# Redesigning a nanobody against a bacterial PRD domain, one step at a time

The target is a PRD domain-containing protein from Lactobacillus, and the sequence here may be just one domain of it. PRDs are best known from bacterial regulators that respond to sugar supply. The binder is a nanobody of 126 residues. The structures and the outcomes below are all computed, not measured, and they could be wrong.

Target sequence: MIGLLTETKEKIEVLKKAEKADDKGIRFIQEIDKDFKNSNPYKVEMLLIHLLMVFERAKNNETVDTMPEELWQQITHKKSFSKANKYWKSIQDRVPYKINESEKQYVIMHLVNVISEGND

Starting nanobody: QVQLVESGGGLVQAGGSLRLSCAASGRTFSTQIMGWFRQAPGKEREIVGAIWIAGDLTYYADSVRGRVTISRDYAQNTVYLQMNSLKPEDTAVYYCAAAGRLLPRGSLTPENFDYWGQGTQVTVSS

Modelled complex:
Amino acid sequence: MIGLLTETKEKIEVLKKAEKADDKGIRFIQEIDKDFKNSNPYKVEMLLIHLLMVFERAKNNETVDTMPEELWQQITHKKSFSKANKYWKSIQDRVPYKINESEKQYVIMHLVNVISEGND
Amino acid sequence: QVQLVESGGGLVQAGGSLRLSCAASGRTFSTQIMGWFRQAPGKEREIVGAIWIAGDLTYYADSVRGRVTISRDYAQNTVYLQMNSLKPEDTAVYYCAAAGRLLPRGSLTPENFDYWGQGTQVTVSS
Repeated sequence: MIGLLTETKEKIEVLKKAEKADDKGIRFIQEIDKDFKNSNPYKVEMLLIHLLMVFERAKNNETVDTMPEELWQQITHKKSFSKANKYWKSIQDRVPYKINESEKQYVIMHLVNVISEGND
Repeated sequence: QVQLVESGGGLVQAGGSLRLSCAASGRTFSTQIMGWFRQAPGKEREIVGAIWIAGDLTYYADSVRGRVTISRDYAQNTVYLQMNSLKPEDTAVYYCAAAGRLLPRGSLTPENFDYWGQGTQVTVSS
């Protein structure tokens, strides 16, 4: 695994030991990591850890607050939004848990951040 | 547990600038939002601005809009508050805060933040 820092792997193991991440969630983020080998590894870490937290919330039937409309509008106006949205659509059927619209919007926020490598 | 330490406060003339820093350590991967608050003598602690984990998503209170910028150094887990065109009414203790859950703009109040720094004094003389 080239895109993950040693400390990122350690954080994932902490979550696994605390039963805050499971094998299917971890396998999913490992596959996503392969798509971002040339991205900023700190931003990739944020995305992957966020995804594990989304999955834990889904498992526990927990909800998140609706993304503020003003923030969503800022996200949709980023140069990388189109690529981030297209990427999400390409992976959404493989997501191991059902997620709602607000969680999707926060995931897209992270994707915009990772894809924006100096081009926004 | 997340530990936050502010620095960069001090005495400055009106019209001047300061940059505050907030260094985060501990389980920082669990934070979703970082905020800057301030508390003037005799007043309630109030939001100055916030940055959601994406780094480019920011909010600024109307009283400081156009005069402050929040930015983040991902590698050093540090958030900055750049303050320009400072006014005597900006005099306050400035606090860095973090929350482990996603907060909308209308929920940027002190009770919704889980972790706090010790504060750093900013004094703007006339």

Numbering simply runs along each chain as shown, not by an antibody scheme.

In the starting model, the nanobody lies across a largely greasy, helical surface of the target. From CDR1, binder Phe29 rests on target Lys11 and Ile49. From CDR2, Trp52 covers target Leu71, Ile53 meets Met46, Ala54 meets Met109, and Leu57 reaches Leu71, Gln74, Ile75 and Met109. From CDR3, Leu102 sits against Tyr106 and Pro104 against Pro68, while Arg101 and Arg105 form salt bridges with Asp65 and Glu70. Two framework residues, Tyr74 and Ala75, add contacts around target Tyr42, Lys43 and Met46.

Each step below makes one or more edits to the running best, which at first is this starting design.

## Gly55 to Ala, with Leu57 to Ile

Both edits are in CDR2, and together they are expected to enhance affinity by a large margin. The double edit becomes the running best.

Gly55 had no steady contact with the target. Ala55 rests on target Ile75 and Met109, and its backbone hydrogen-bonds to Lys78. Ile57 keeps Gln74, picks up Lys78, and gives up Leu71, Ile75 and Met109. Elsewhere, binder Phe29 now reaches Met53 and Leu102 reaches Met67. A likely reason is that the small methyl group of Ala55 adds greasy contact where glycine had no side chain to offer, though the two edits were not tested apart.

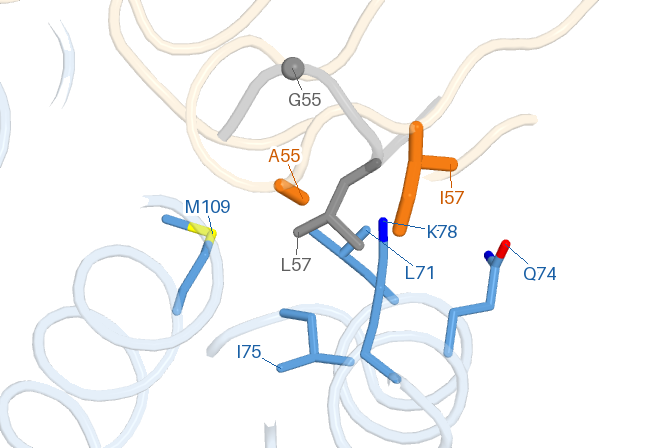
Binder Leu57 to Ile and Gly55 to Ala, old side chains in gray and new ones in orange, near target Leu71, Gln74, Ile75, Lys78 and Met109 in blue. Throughout, dashed lines are the polar contacts of just the one model drawn; some don't hold up in repeat predictions, and the text doesn't count them.

## Ile53 to Leu, Ala55 to Phe and Leu102 to Ile

This trio touches CDR2 twice and CDR3 once. The result is expected to be a far weaker binder, so the running best stays as it was.

Leu53 makes the same light contact with target Met46 that Ile53 did. Phe55 still meets Ile75 and Met109, but the backbone hydrogen bond to Lys78 is gone. At position 102, leucine had touched Met67, Pro68, Leu71, Tyr106 and Met109, whereas isoleucine keeps only Pro68 and Tyr106. The bulk of Phe55 and the lost contacts of Ile102 may both contribute, and this step cannot separate them.

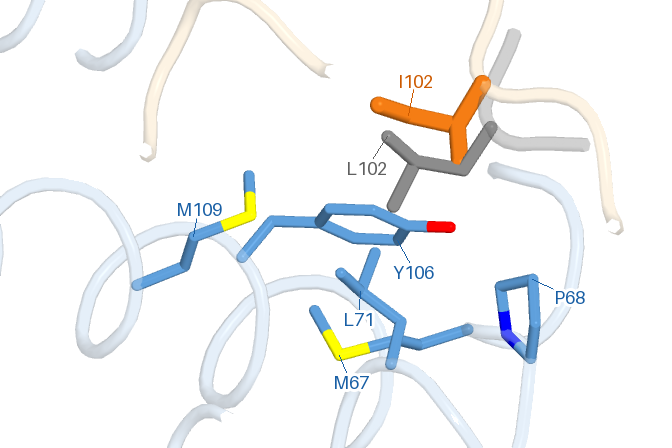
Binder Leu102 to Ile, near target Met67, Pro68, Leu71, Tyr106 and Met109.

## Leu102 to Tyr

This single edit in CDR3 is much less likely to bind, by the model. Leu102 is kept.

Tyr102 holds on to target Tyr106 and Met109 but loses Met67, Pro68 and Leu71. Binder Ala54 gains a backbone hydrogen bond to Asn113, which evidently does not make up the difference. Tyrosine is larger than leucine and carries a polar hydroxyl, so it is probably a poorer match for this mostly greasy cluster.

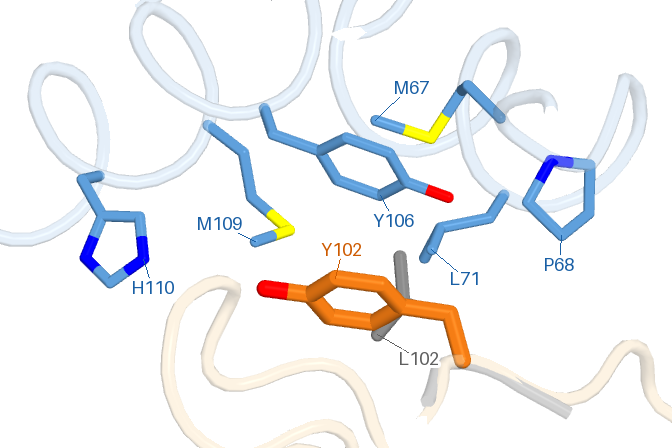
Binder Leu102 to Tyr, near target Met67, Pro68, Leu71, Tyr106, Met109 and His110.

## Ile53 to Leu, Asp56 to Phe and Ile57 to Gly

Three CDR2 edits come together here, and the model expects them to reduce affinity sharply. None is carried forward.

In the running best, Ile53 lightly touches target Met46, Asp56 brushes Lys78 and Asn113, and Ile57 rests on Gln74 and Lys78. With the edits, the model no longer places the binder reliably, so there are no new contacts to read. Gly57 has no side chain to cover Gln74 and Lys78, and Phe56 gives up a negative charge close to a lysine. Either could matter, but the blame cannot be divided.

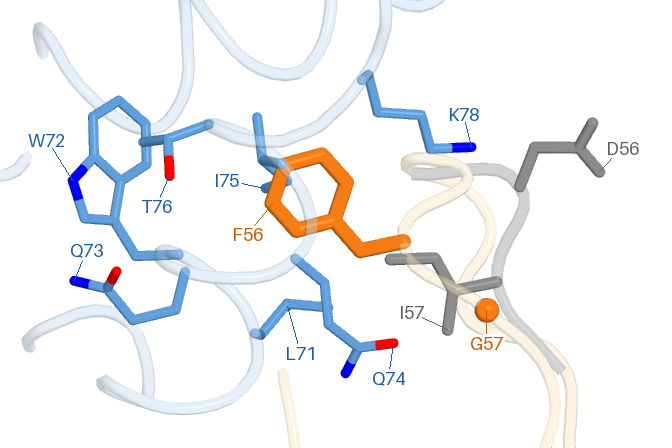
Binder Asp56 to Phe and Ile57 to Gly, laid onto the earlier design's pose, near target residues including Leu71, Gln74, Ile75 and Lys78.

## Trp52 to Asp, Leu102 to Ile and Leu103 to Asn

One CDR2 edit joins two in CDR3. The variant is expected to be a far weaker binder, and the running best is unchanged.

Trp52 had covered target Leu71, Leu102 had sat among five target residues, and Leu103 had only grazed Pro68. No dependable placement comes out for the edited binder. Asp52 puts a charge where an aromatic ring had met a greasy leucine, which is a plausible source of trouble, but the other two edits may share in it.

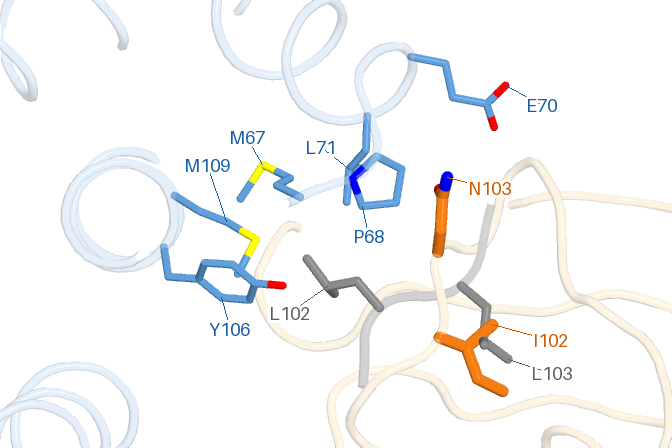
Binder Leu102 to Ile and Leu103 to Asn, laid onto the earlier design's pose, near target Met67, Pro68, Glu70, Leu71, Tyr106 and Met109.

## Phe29 to Tyr, with Leu102 to Phe

This pair, one edit in CDR1 and one in CDR3, is expected to reduce affinity. Neither edit is kept.

The contacts look healthy. Tyr29 stays on target Ile49 and Met53 and adds Lys11, while Phe102 touches all five residues that Leu102 did. The contact list therefore does not explain the loss, and the pair leaves open which edit is responsible.

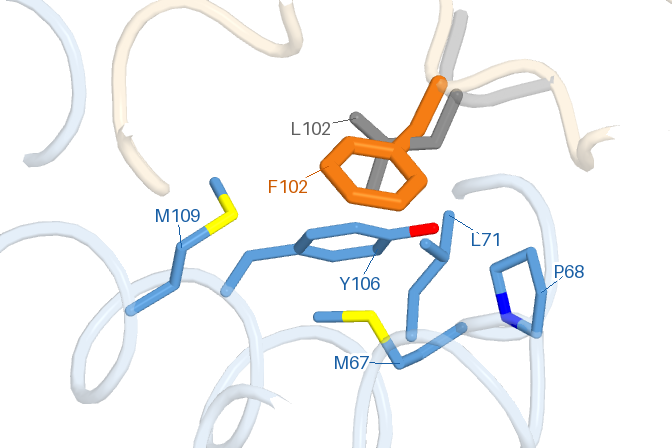
Binder Leu102 to Phe, near target Met67, Pro68, Leu71, Tyr106 and Met109.

## Leu103 to His

A single CDR3 edit, and a much weaker binder is expected. Leu103 stays.

Leu103 makes only slight contact with target Pro68, yet with His103 the model cannot settle the binder on the target. Histidine is more polar than leucine, but so small a contact does not account for so large a drop. Whatever Leu103 contributes, its direct touch on the target does not reveal it.

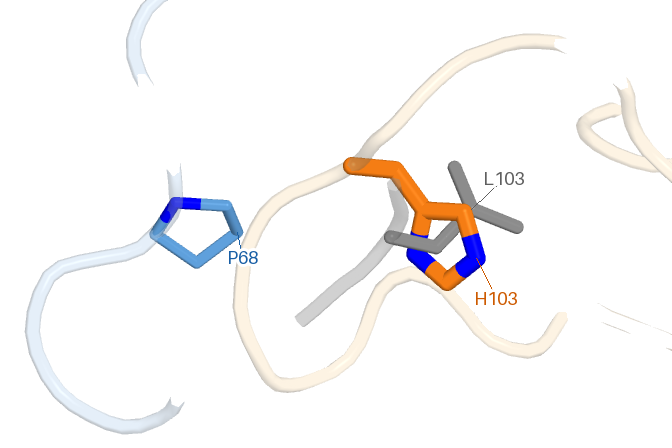
Binder Leu103 to His, laid onto the earlier design's pose, near target Pro68.

## Phe29 to Asn, Asp56 to Gly and Ile57 to Ser

One CDR1 edit and two CDR2 edits combine here. By the model, the result is much less likely to bind, and the running best holds.

Phe29 had rested on target Ile49 and Met53, Asp56 had lightly met Lys78 and Asn113, and Ile57 had covered Gln74 and Lys78. None of these contacts can be traced in the variant, which has no trustworthy pose. Asn29 and Ser57 are both smaller and more polar than what they replace, so a loss of greasy contact is a fair guess, shared among the three edits.

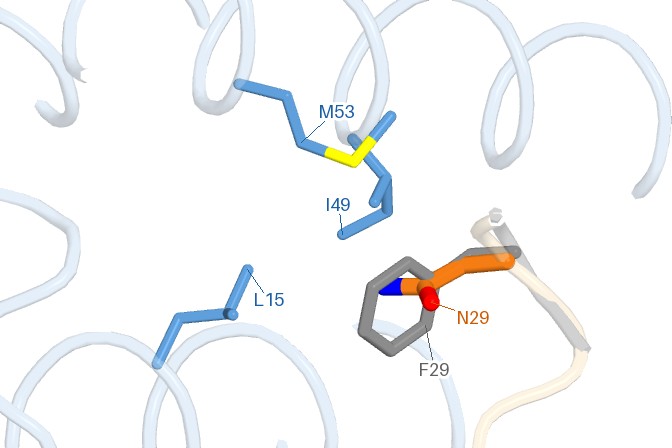
Binder Phe29 to Asn, laid onto the earlier design's pose, near target Leu15, Ile49 and Met53.

## Arg105 to Phe

This lone CDR3 edit is expected to make a weaker binder. Arg105 remains.

Arg105 pairs with target Glu70 through a salt bridge and a backbone hydrogen bond. Phe105 keeps the backbone bond and lies against Glu70 and Gln74, but an uncharged ring cannot form the salt bridge. Losing that charge pairing is the likeliest reason for the decline.

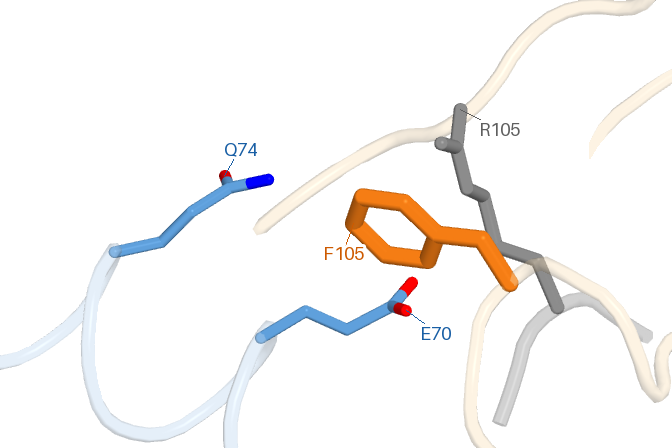
Binder Arg105 to Phe, near target Glu70 and Gln74.

## Trp52 to Tyr

This single CDR2 edit is expected to enhance affinity. Tyr52 joins the running best.

Both residues meet the same target residue, Leu71. With Tyr52 in place, neighboring Ile57 also reaches Leu71, while keeping Gln74 and Lys78. The smaller tyrosine ring may leave room for Ile57 to share that leucine.

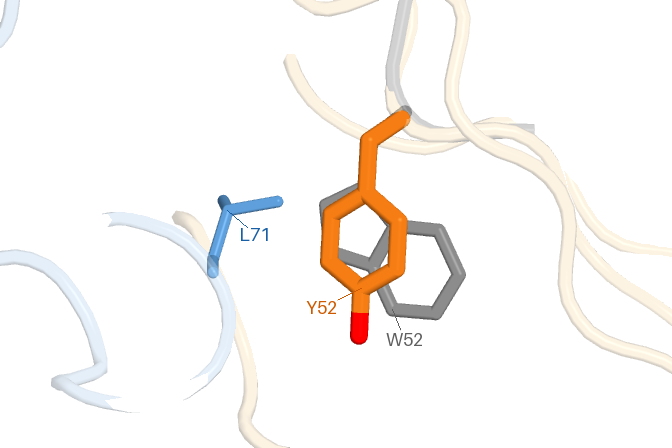
Binder Trp52 to Tyr, near target Leu71.

## Tyr52 to Gly, Ile57 to Arg and Leu103 to Lys

Two CDR2 edits and one in CDR3 give a variant expected to bind far more weakly. All three are dropped.

Tyr52 and Ile57 had both been resting on target Leu71, with Leu103 just touching Pro68. The edited binder gets no reliable position. Gly52 removes the aromatic ring altogether, and Arg57 brings a positive charge to a spot beside target Lys78, where repulsion is a reasonable suspicion. Lys103 may add to the harm.

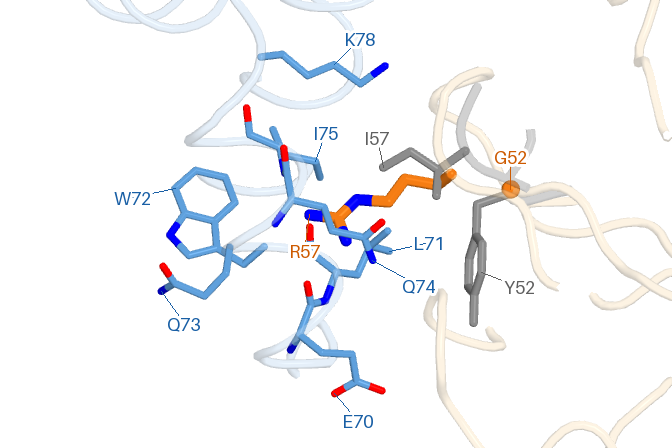
Binder Ile57 to Arg and Tyr52 to Gly, laid onto the earlier design's pose, near target residues including Glu70, Leu71, Gln74, Ile75 and Lys78.

## Ala54 to Asn, Ala55 to Leu and Pro104 to Phe

Here two CDR2 edits meet one in CDR3, and affinity is expected to fall steeply. The running best is untouched.

The binder settles in a different pose. Ala54 had rested on target Met109 and His110, but Asn54 only brushes Lys43, Asn113 and Asp120. Leu55 keeps Met109, trades Ile75 for Val112 and Asn113, and has a backbone hydrogen bond to Lys78. Phe104 leaves Pro68 for Val64 and Tyr106. The larger side chains may not fit the old arrangement, though which one shifts the binder is unknown.

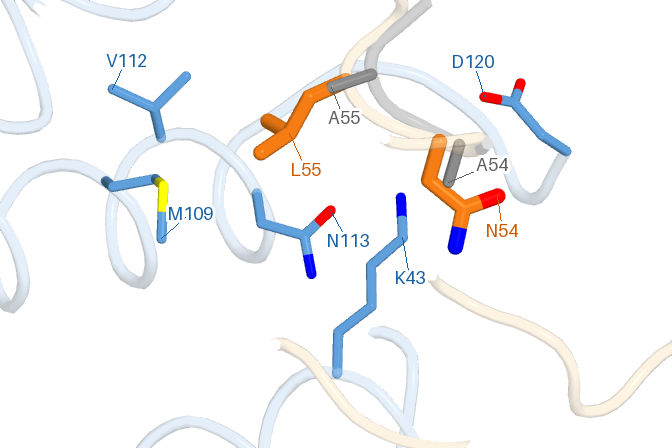
Binder Ala55 to Leu and Ala54 to Asn, with the old binder laid onto the new pose, near target Lys43, Met109, Val112, Asn113 and Asp120.

## Tyr52 to Trp, with Leu103 to Lys

The first edit restores the original CDR2 tryptophan, and the second changes CDR3. Together they are expected to give a far weaker binder, and neither is retained.

The model finds no firm placement, so the former contacts with target Leu71 and Pro68 cannot be followed. Trp52 was tolerated in earlier versions of this binder, which casts suspicion on the charged Lys103, but the pair does not prove it.

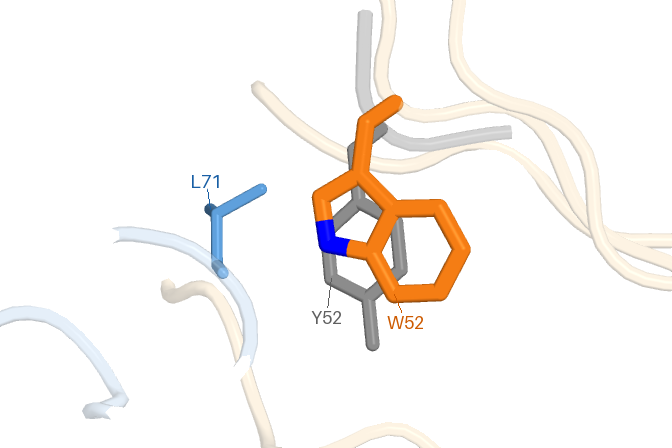
Binder Tyr52 to Trp, near target Leu71.

## Phe29 to Glu, with Ile53 to Asn

This pairing of a CDR1 and a CDR2 edit is less likely to bind, by the model. The running best stands.

Glu29 still touches target Ile49 but loses Met53. Asn53 keeps its faint contact with Met46 and loses the one with Asn113. Around them, Tyr74 gains a hydrogen bond to Asn113 but leaves Tyr42, and Ala55 leaves Ile75. A charged side chain is a poor partner for Ile49 and Met53, which probably hurts, with Asn53 perhaps adding to it.

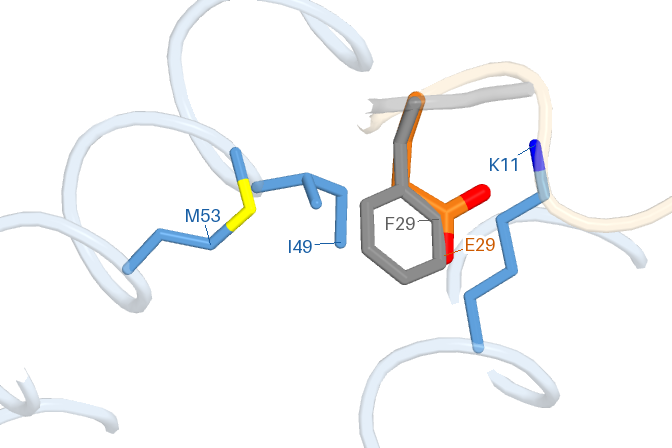
Binder Phe29 to Glu, near target Lys11, Ile49 and Met53.

## Phe29 to Tyr, Ile53 to Leu and Pro104 to Ala

One edit falls in each CDR, and the trio is expected to be a stronger binder. All three enter the running best.

The contacts hardly move. Tyr29 rests on target Ile49 and Met53 as Phe29 did, Leu53 lightly meets Met46 and Asn113 as Ile53 did, and Ala104 still sits against Pro68. The contacts show that the swaps are tolerated, but not where the gain comes from or which edit supplies it.

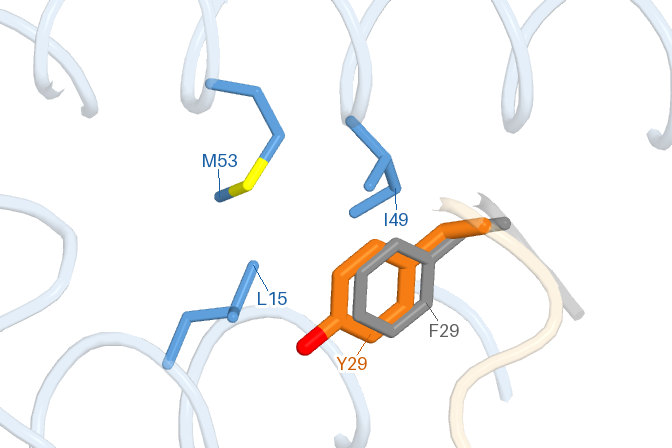
Binder Phe29 to Tyr, near target Leu15, Ile49 and Met53.

## Leu103 to Pro

This single CDR3 edit is expected to reduce affinity greatly. Leu103 is kept.

Pro103 makes the same slight contact with target Pro68, but neighboring Leu102 loses Met67. Proline restricts the backbone, so it may disturb the loop around it more than it changes its own contact.

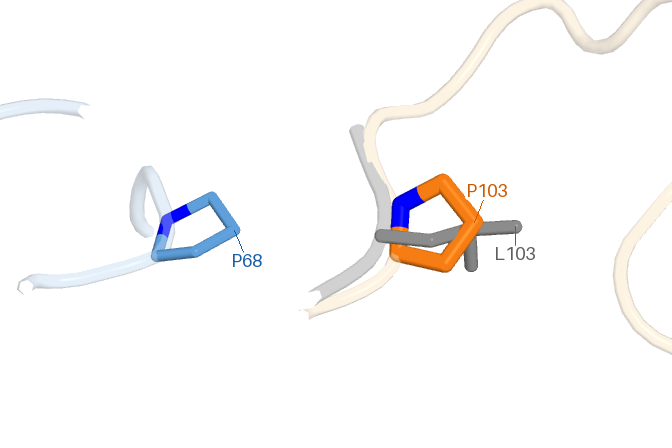
Binder Leu103 to Pro, near target Pro68.

## The overall best design

The design that stands at the end carries six changes from the start: Phe29 to Tyr, Trp52 to Tyr, Ile53 to Leu, Gly55 to Ala, Leu57 to Ile and Pro104 to Ala. It is expected to be a far stronger binder than the starting design.

Final nanobody: QVQLVESGGGLVQAGGSLRLSCAASGRTYSTQIMGWFRQAPGKEREIVGAIYLAADITYYADSVRGRVTISRDYAQNTVYLQMNSLKPEDTAVYYCAAAGRLLARGSLTPENFDYWGQGTQVTVSS

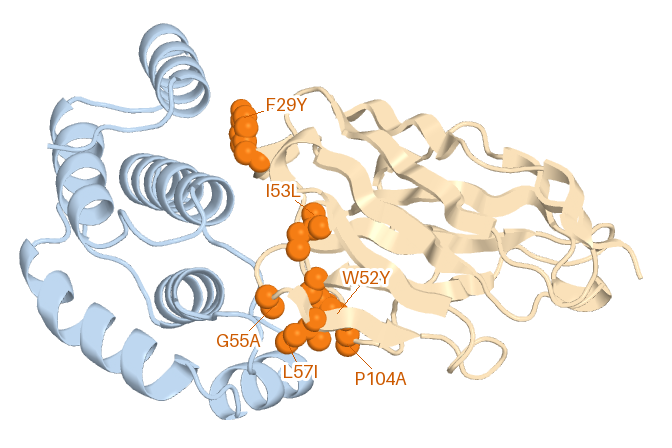
The whole final complex, with the target in pale blue, the binder in pale orange, and the side chains that differ from the start as orange spheres.

## What this target wants from a binder

The predictions favor a binder that covers the target's greasy helical surface with side chains of fitted size. Leu102 is the center of this, touching target Met67, Pro68, Leu71, Tyr106 and Met109. Tyrosine fails there on its own, and isoleucine and phenylalanine appear only in losing combinations, so leucine is the safest choice.

Position 52 favors an aromatic residue over target Leu71, with tyrosine preferred to tryptophan. Position 29 also suits an aromatic ring, against Ile49 and Met53. Tyrosine there belongs to one winning and one losing combination, while asparagine and glutamate appear only in losing ones.

In the rest of CDR2, small and greasy looks best. Ala54 and Ala55 sit close to Met109, and bulkier replacements at either position come only with losses. Ile57 suits Gln74 and Lys78, while glycine, serine and arginine there all belong to failed groups. Position 53 seems to accept isoleucine or leucine.

In CDR3, Leu103 is worth keeping although it hardly meets the target, since histidine and proline each fail alone. Alanine at 104 is acceptable against Pro68. Arg105 is better kept than swapped for phenylalanine, though in the final model only its backbone hydrogen bond to Glu70 is seen, so the value of its charge is less certain.

What to avoid, as far as these predictions go, is charge or polarity set against the greasy patches, extra bulk in the tight middle of CDR2, and changes at Leu103 made on the assumption that a residue with little contact is free to vary.